# Designing a minibinder for an ImmA/IrrE family metallo-endopeptidase

The target is an ImmA/IrrE family metallo-endopeptidase from the Patescibacteria group.

Target sequence: MPQLALREIEKIEFVAERLQGIGGGGKLGDTSWEPETGRAIVRTYLHISELNEKEHETIVHEVGHEIFLKLLTSEEKSAWGELYKESGDWFVSGRAIRSSEEDFCECFRIFFTSRVRIFAKRGSQKYNFMKNVVKRLEKMS

Starting binder: MSRRESPRLAAAAVDFLARYGFVPEIDPRTGRVRGVRRLSGDPERQYRRARRLARRLSPSALRRLVYLARIVDALDRSAQR

Modelled complex:
Amino acid sequence: MPQLALREIEKIEFVAERLQGIGGGGKLGDTSWEPETGRAIVRTYLHISELNEKEHETIVHEVGHEIFLKLLTSEEKSAWGELYKESGDWFVSGRAIRSSEEDFCECFRIFFTSRVRIFAKRGSQKYNFMKNVVKRLEKMS
Amino acid sequence: MSRRESPRLAAAAVDFLARYGFVPEIDPRTGRVRGVRRLSGDPERQYRRARRLARRLSPSALRRLVYLARIVDALDRSAQR
């Protein structure tokens, strides 16, 4: 069975606009949606000289946007918002601090890495939420 | 890269992508690899066209194609637990 991240991808595209200013240096991708299928169109801004096996994590983060916006129930979105608000000093990453949605995308990304063990220990409520969401979505075929 | 190795590597990348239901988007006018998309409509025709276009990729287009195959491979493996 294809993995959840691959299942939600319609298209991956190279974007030639990687040379944006310093403020854009943190933007490695973005997500939009194919109208007919609802699956993600993921754009990568990564330069060909930066290609390596870890670059897939950027794409996993972008799939997180599709999941958060399109596949979570309204109840799940609301519950995640409360978990984000109740966060202490620990987040899975610096990017996760920026918003409830970014926190979700970063937790989704980290869920599929070896760092998931630290995530489960330090952010157990968010981890359990993510685990339940992933299980529910994997059942949806 | 030798001429024999480039076509073999390109063909392998296209075949790998097809196993996961993807096809590379190759501009037939420039040979540029724009990305990958899901096979749709007539998958066999899309696959055959991609294999044909992949035979004559420039070195940079080949690198992009191989990268996309590696990304799909890594995404498939990212759920290892």
């Amino acid at each position: 069975m294809p993995q959840l991240a691959l299942r939600e991808i319609e298209k991956i595209e190279f974007v030639a606009e990687r040379l944006q200013g310093i403020g854009g240096g943190g933007k490695l991708g973005d997500t939009s949606w194919e109208p007919e299928t609802g699956r993600a169109i993921v754009r990568t801004y990564l330069h060909i000289s930066e290609l390596n096996e870890k670059e897939h994590e950027t794409i996993v983060h972008e799939v997180g946007h599709e999941i958060f916006l399109k596949l979570l129930t309204s109840e799940e979105k609301s519950a995640w918002g409360e978990l984000y608000k109740e966060s202490g000093d620990w987040f899975v990453s610096g990017r996760a601090i920026r918003s409830s949605e970014e926190d979700f995308c970063e937790c989704f990304r980290i869920f599929f890495t070896s760092r998931v063990r630290i995530f489960a220990k330090r952010g157990s409520q968010k981890y359990n939420f993510m685990k339940n969401v992933v299980k529910r979505l994997e059942k949806m075929s | 890269m030798s001429r024999r190795e480039s076509p073999r590597l390109a063909a392998a990348a296209v075949d790998f992508l097809a196993r996961y239901g993807f096809v590379p988007e190759i501009d037939p006018r420039t040979g540029r690899v724009r990305g990958v998309r899901r096979l749709s409509g007539d998958p066999e025709r899309q696959y055959r066209r991609a294999r044909r276009l992949a035979r004559r990729l420039s070195p940079s287009a080949l690198r992009r194609l191989v990268y996309l195959a590696r990304i799909v491979d890594a995404l498939d493996r990212s759920a290892q637990r």

No measurements enter this document; every structure and outcome is predicted.

## The second strand and third helix

Binder Gly35 grazes target residues 12–14, Val36 pairs backbones with and packs against target Ile12, and Ala79 touches target Gln3. How would you describe the impact of G35R/V36I/A79R on binding?

Negative, by prediction, so the start remains the parent sequence. Arg35 forms a salt bridge with target Glu13, Ile36 keeps valine's contacts, and Arg79 also reaches target Met1. Binder Arg37 leaves target Lys11, but the contacts do not clearly explain the decline.

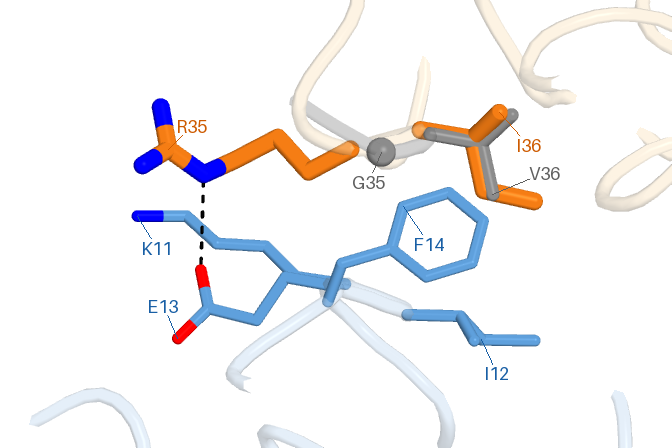
V36I and G35R beside target Lys11, Ile12, Glu13 and Phe14, with old side chains gray, new ones orange and target residues blue. These views use one predicted model apiece and draw its polar contacts as dashes; the text counts only contacts that most of the models share.

Binder Phe22 rests on target Ile9, Leu68 on target Ile12 and Phe14, and Asp76 hardly reaches target Gln3 and Leu6. Should F22H/L68I/D76Y be avoided?

No, it boosts predicted binding and becomes the parent sequence. The pose shifts: His22 only skims target Leu6, Ile68 retains Phe14, and Tyr76 packs against Gln3 and Leu6. An aromatic ring plausibly covers that leucine better than a carboxylate, though no edit is tested alone.

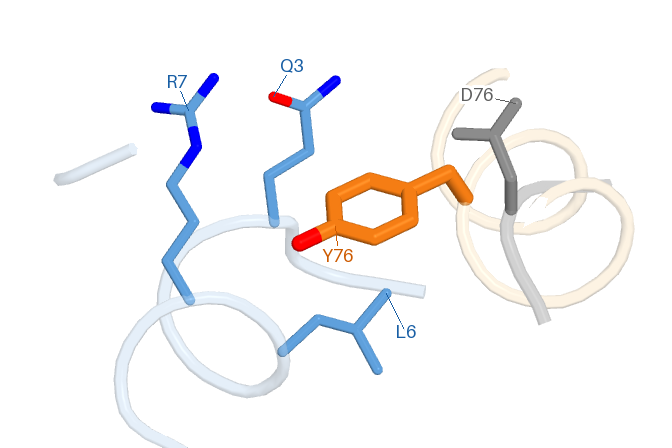
D76Y beside target Gln3, Leu6 and Arg7.

Binder Arg32 has no lasting contact, while Leu75 nestles against target Met1, Leu6, His56 and Ile59. Would R32Q/L75G compromise the binder's hold?

Yes, severely, according to the prediction, and both edits are dropped. No reliable binding arrangement emerges. Glycine probably leaves a largely hydrophobic patch uncovered and may loosen the helix.

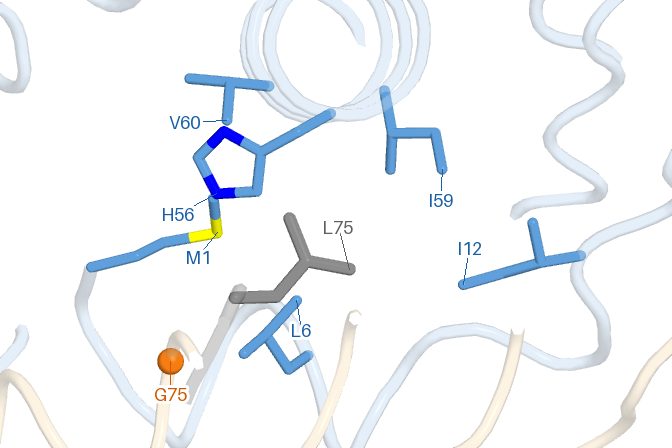
L75G laid onto the parent sequence's pose, near target Leu6, His56 and Ile59.

## Around target His56 and the N-terminal segment

Binder Pro7 and Leu17 make no steady contact, and Ala74 just brushes target His56. Is P7A/L17I/A74S a mutant I'd regret ordering?

No, it improves computed binding, and all its edits carry forward. Ser74 hydrogen-bonds to target His56, while Ala7 and Ile17 stay off the interface. Binder His22 also gains a hydrogen bond to the target Ile9 backbone. A small hydroxyl suits a histidine neighbour and may explain part of the gain.

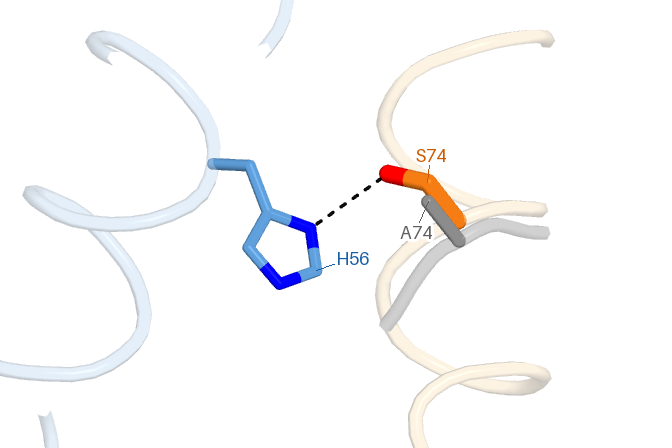
A74S beside target His56.

Binder His22 now has that bond to target Ile9, and Ala79 lightly touches target Phe112. Could you say whether H22F/A79P is favourable for binding?

It is predicted to be about neutral, so the parent sequence stands. Phe22 packs against target Ile9, and Pro79 remains marginal. Nonpolar contact may make up for the lost hydrogen bond.

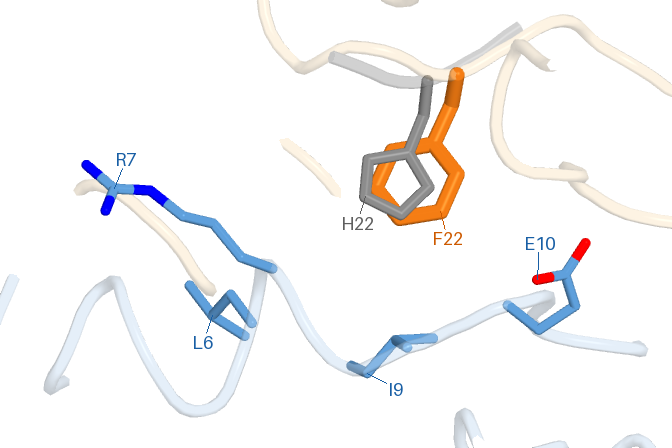
H22F beside target Leu6, Arg7, Ile9 and Glu10.

In this parent sequence, binder Arg32 forms a salt bridge with target Glu17 and a hydrogen bond to the target Val15 backbone, while Ile68 contacts target Phe14. In what direction, if any, would R32K/I68L move binding?

Sharply downward in the prediction, and the mutant is discarded. Lys32 holds no steady contact, whereas Leu68 still meets target Phe14. Losing arginine's bonds could matter here, as could the changed branching at 68.

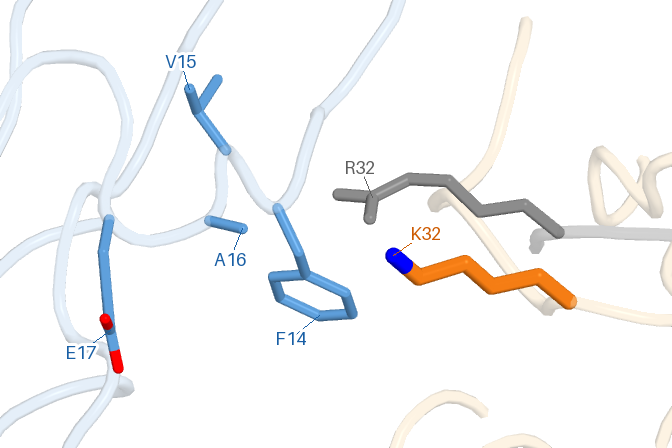
R32K near target Phe14, Val15, Ala16 and Glu17.

Binder Arg38 forms a salt bridge with target Glu8, bonds to the Arg7 and Glu10 backbones, and lies against Ile9, Glu10 and Arg39. Binder Leu75 covers target Leu6, His56 and Ile59, and Arg81 bonds to the target Phe112 backbone. How would you describe the impact of R38S/L75I/R81L?

Strongly negative, as modelled, so nothing is kept. Ser38 retains target Glu10 and hydrogen-bonds to Arg39, but loses Arg7, Glu8 and Ile9. Ile75 trades target His56 for Met1, and Leu81 only grazes target Glu138. Serine seems too short to replace arginine, though all three edits may contribute.

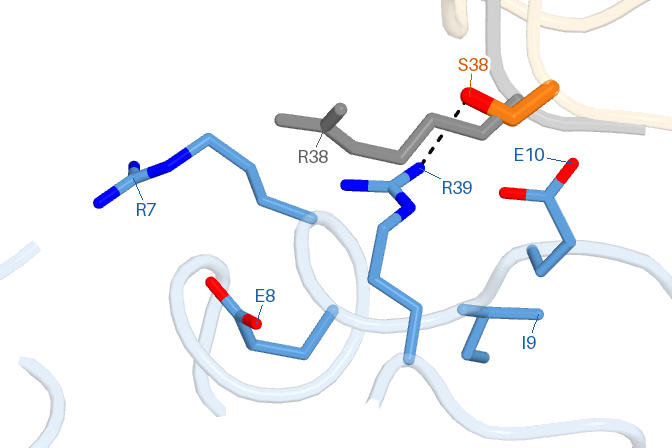
R38S beside target Arg7, Glu8, Ile9, Glu10 and Arg39.

## The strand pairing and its surroundings

Binder Phe16 has no regular target partner, and Arg34 pairs with target Phe14 through backbone alone. Should F16L/R34E be avoided?

No, predicted binding improves, making this the new parent sequence. Leu16 stays off the interface, Glu34 keeps the pairing, and binder His22 loses its bond to target Ile9. These contacts do not explain the gain; the binder's own packing or overall charge might.

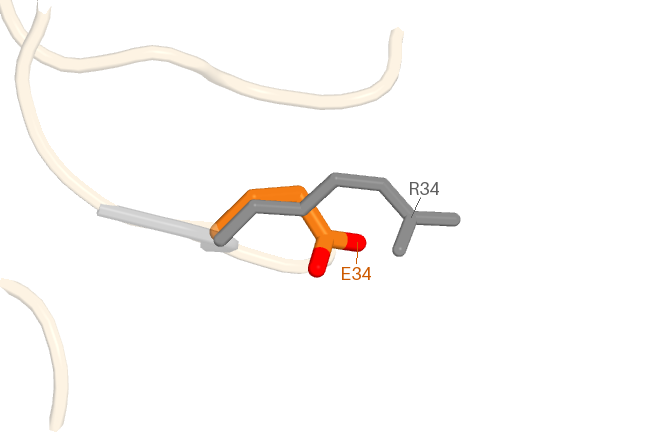
R34E, with no target residue close enough to be drawn.

Binder Leu16 lacks a stable contact, His22 skims target Leu6, Arg7 and Ile9, and Ser74 bonds to target His56. Would L16R/H22F/S74A compromise the hold?

Yes, the predicted hold weakens greatly, and the edits are set aside. Arg16 finds no partner, Phe22 rests on target Ile9, and Ala74 loses the hydrogen bond. Binder Arg38 also loses its bridge to target Glu8. Since H22F appeared in a neutral mutant, suspicion falls more on the missing hydroxyl or the new charge at 16.

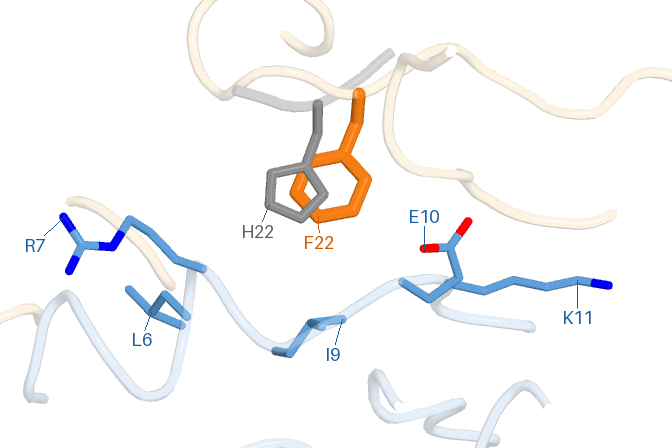
H22F near target Leu6, Arg7, Ile9, Glu10 and Lys11.

Binder Val36 pairs with and leans on target Ile12, Ser74 bonds to target His56, and Leu75 covers target Leu6, His56 and Ile59. Would I regret ordering V36H/S74A/L75I?

Probably: computed binding is far worse, and the parent sequence stays. The complex has no dependable pose. A larger, polar histidine may fit poorly against target Ile12, but both other edits have already appeared in much poorer mutants.

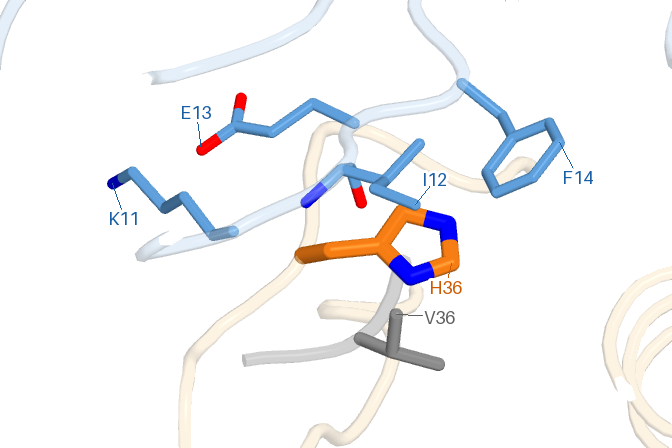
V36H laid onto the parent sequence's pose, beside target Lys11, Ile12, Glu13 and Phe14.

Binder Arg32 now only brushes target Phe14, Ala16 and Glu17, Glu34 pairs backbones with target Phe14, and Arg81 has no steady contact. Is R32Y/E34W/R81H a favourable change?

It is neither favourable nor harmful by prediction, and is not adopted. Tyr32 remains peripheral, Trp34 preserves the pairing, and His81 stays free. Backbone bonds can survive very different side chains, and Arg32's earlier salt bridge appears dispensable in this parent sequence.

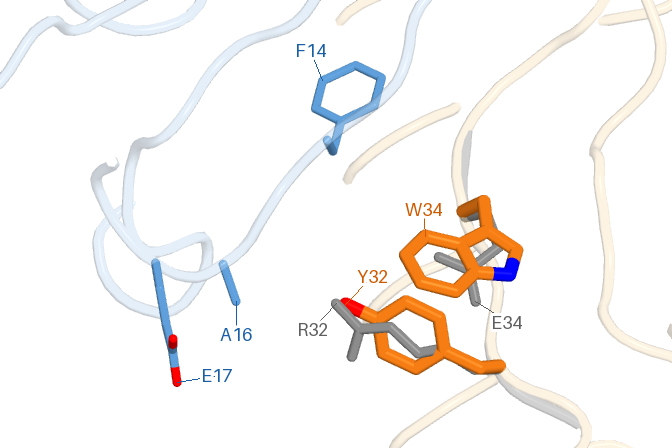
R32Y and E34W near target Phe14, Ala16 and Glu17.

## Target Phe14 and the edges of the site

Binder Glu25 sits near the like-charged target Glu13. Binder Tyr67 packs against target Phe14, Ile48, Leu51 and Glu55, and hydrogen-bonds to the last. Which way, if any, would E25K/Y67I move binding?

Predicted binding stays about level, so the parent sequence is retained. Lys25 bridges to target Glu13 but approaches the positive Lys11, perhaps exchanging one repulsion for another. Ile67 lies against target Ile48, Ser49 and Glu50. Tyrosine seems replaceable, although the edits could be offsetting each other.

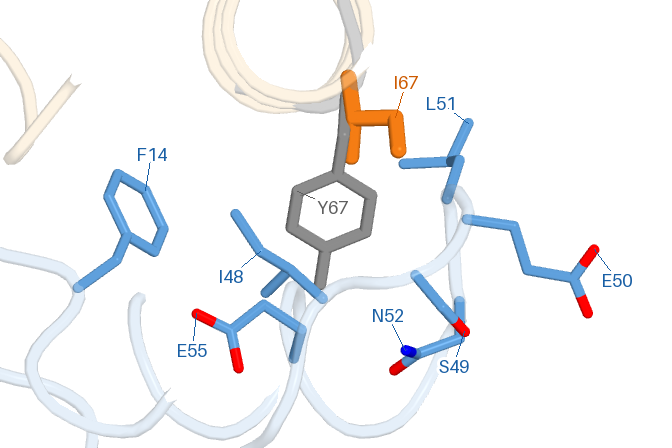
Y67I among target Phe14, Ile48, Ser49, Glu50, Leu51, Asn52 and Glu55.

Binder Glu34 pairs with target Phe14, Arg38 engages target residues 7–10 and Arg39, and Arg64 bonds to the target Phe14 backbone while touching Ile48. What impact would E34H/R38Y/R64M have?

A heavily negative one is predicted, and the mutant is rejected. His34 keeps the pairing. Tyr38 still packs but loses the bridge to target Glu8 and the bond to Arg7, while Met64 touches target Phe14 and Ile48 without hydrogen bonding. Binder Tyr76 also loses target Arg7. Packing apparently cannot replace the arginines' polar contacts.

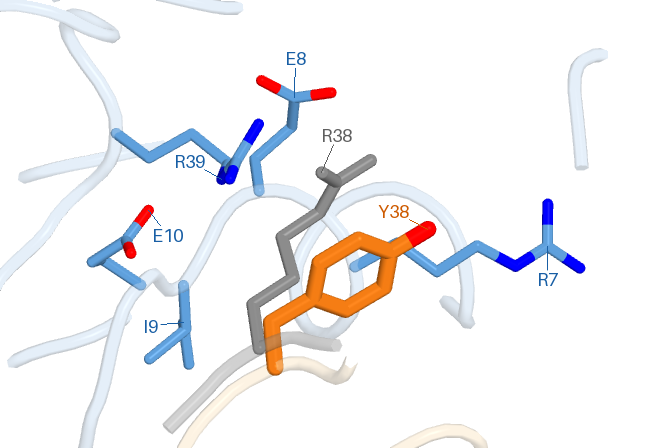
R38Y beside target Arg7, Glu8, Ile9, Glu10 and Arg39.

Binder Arg38 holds that same network, Leu75 covers target Leu6, His56 and Ile59, and Ser78 shares a backbone bond with target Met1. Should R38I/L75I/S78N be avoided?

Yes, modelled binding drops steeply, and none of it carries forward. Ile38 loses the bridge to target Glu8 and the bond to Arg7, Ile75 meets only target Met1 and Ile59, and Asn78 makes glancing contacts. Binder Tyr76 again leaves target Arg7. Isoleucine probably lacks the charge needed at 38 and the shape needed at 75.

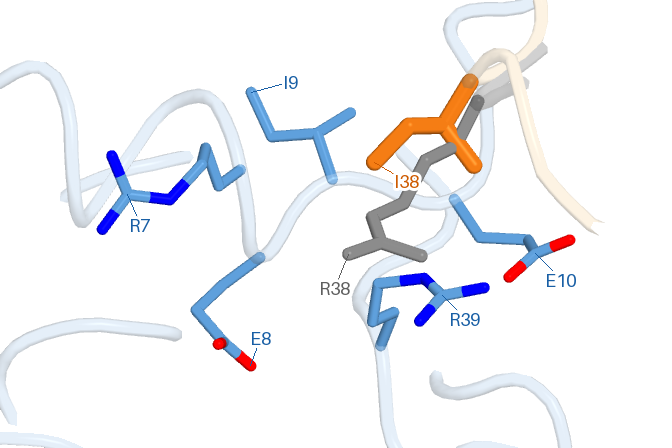
R38I beside target Arg7, Glu8, Ile9, Glu10 and Arg39.

Binder Glu25 lies near target Glu13, and Gln80 scarcely touches target Gln3. Would E25H/Q80L loosen the hold?

Unlikely; the predicted hold is about the same, and the parent sequence remains. Neither new residue makes a lasting contact. Binder Arg37 loses its bridge to target Glu10, which may offset any relief from repulsion.

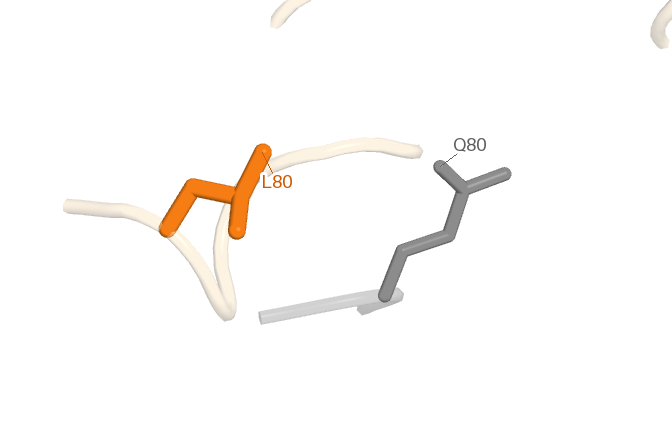
Q80L, with the old binder laid onto the new pose and no target residue close enough to be drawn.

Binder Glu34 pairs with target Phe14, Ile68 packs against it, and Glu44 has no steady contact. Is E34R/E44R/I68L an order I'd regret?

Probably, as predicted binding is much worse and the edits are discarded. The edited positions keep their contacts, but binder Arg38 loses target Glu8 and Ile9, and binder Arg64 loses its bond to target Phe14. Added positive charge may hurt. Both mutants restoring Leu68 also fare badly, suggesting that isoleucine seats the helix better.

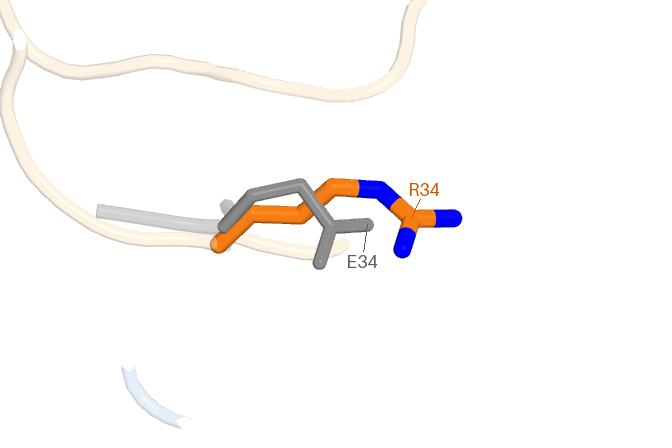
E34R, with no target residue near enough to be drawn.

## What this target wants from a binder

The best design combines F22H/L68I/D76Y, P7A/L17I/A74S and F16L/R34E, and is predicted to bind far better than the start.

Final binder: MSRRESARLAAAAVDLIARYGHVPEIDPRTGRVEGVRRLSGDPERQYRRARRLARRLSPSALRRLVYIARIVDSLYRSAQR

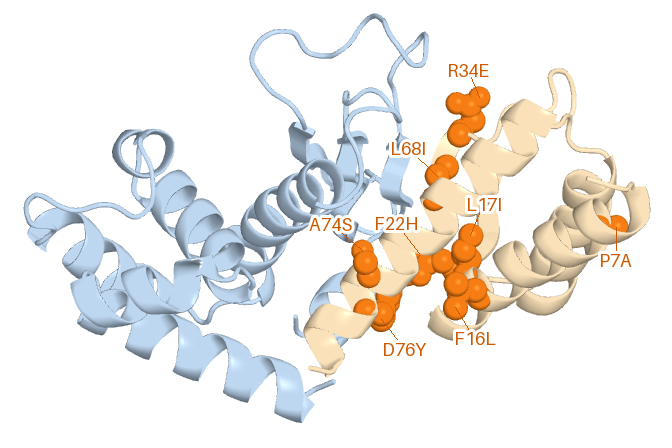
The final complex, with the target pale blue, the binder pale orange and side chains that differ from the start as orange spheres.

The predictions favor a binder strand whose positions 34, 36 and 38 pair with the backbone of target Phe14, Ile12 and Glu10. Compact valine suits 36, and arginine at 38 offers the length and charge to reach target Glu8 and Arg7. Position 34 accepts glutamate or tryptophan.

On the third helix, they favor Arg64 and Ile68 against target Phe14, Ser74 bonding to target His56, Leu75 covering target Leu6, His56 and Ile59, and aromatic Tyr76 over target Gln3, Leu6 and Arg7. Binder positions 22, 25, 67, 80 and 81 look more tolerant.

They argue against replacing binder Arg38 or Leu75, enlarging Val36, and restoring Leu68, Ala74 or Arg34. Every mutant combines edits, so each of these preferences remains an inference.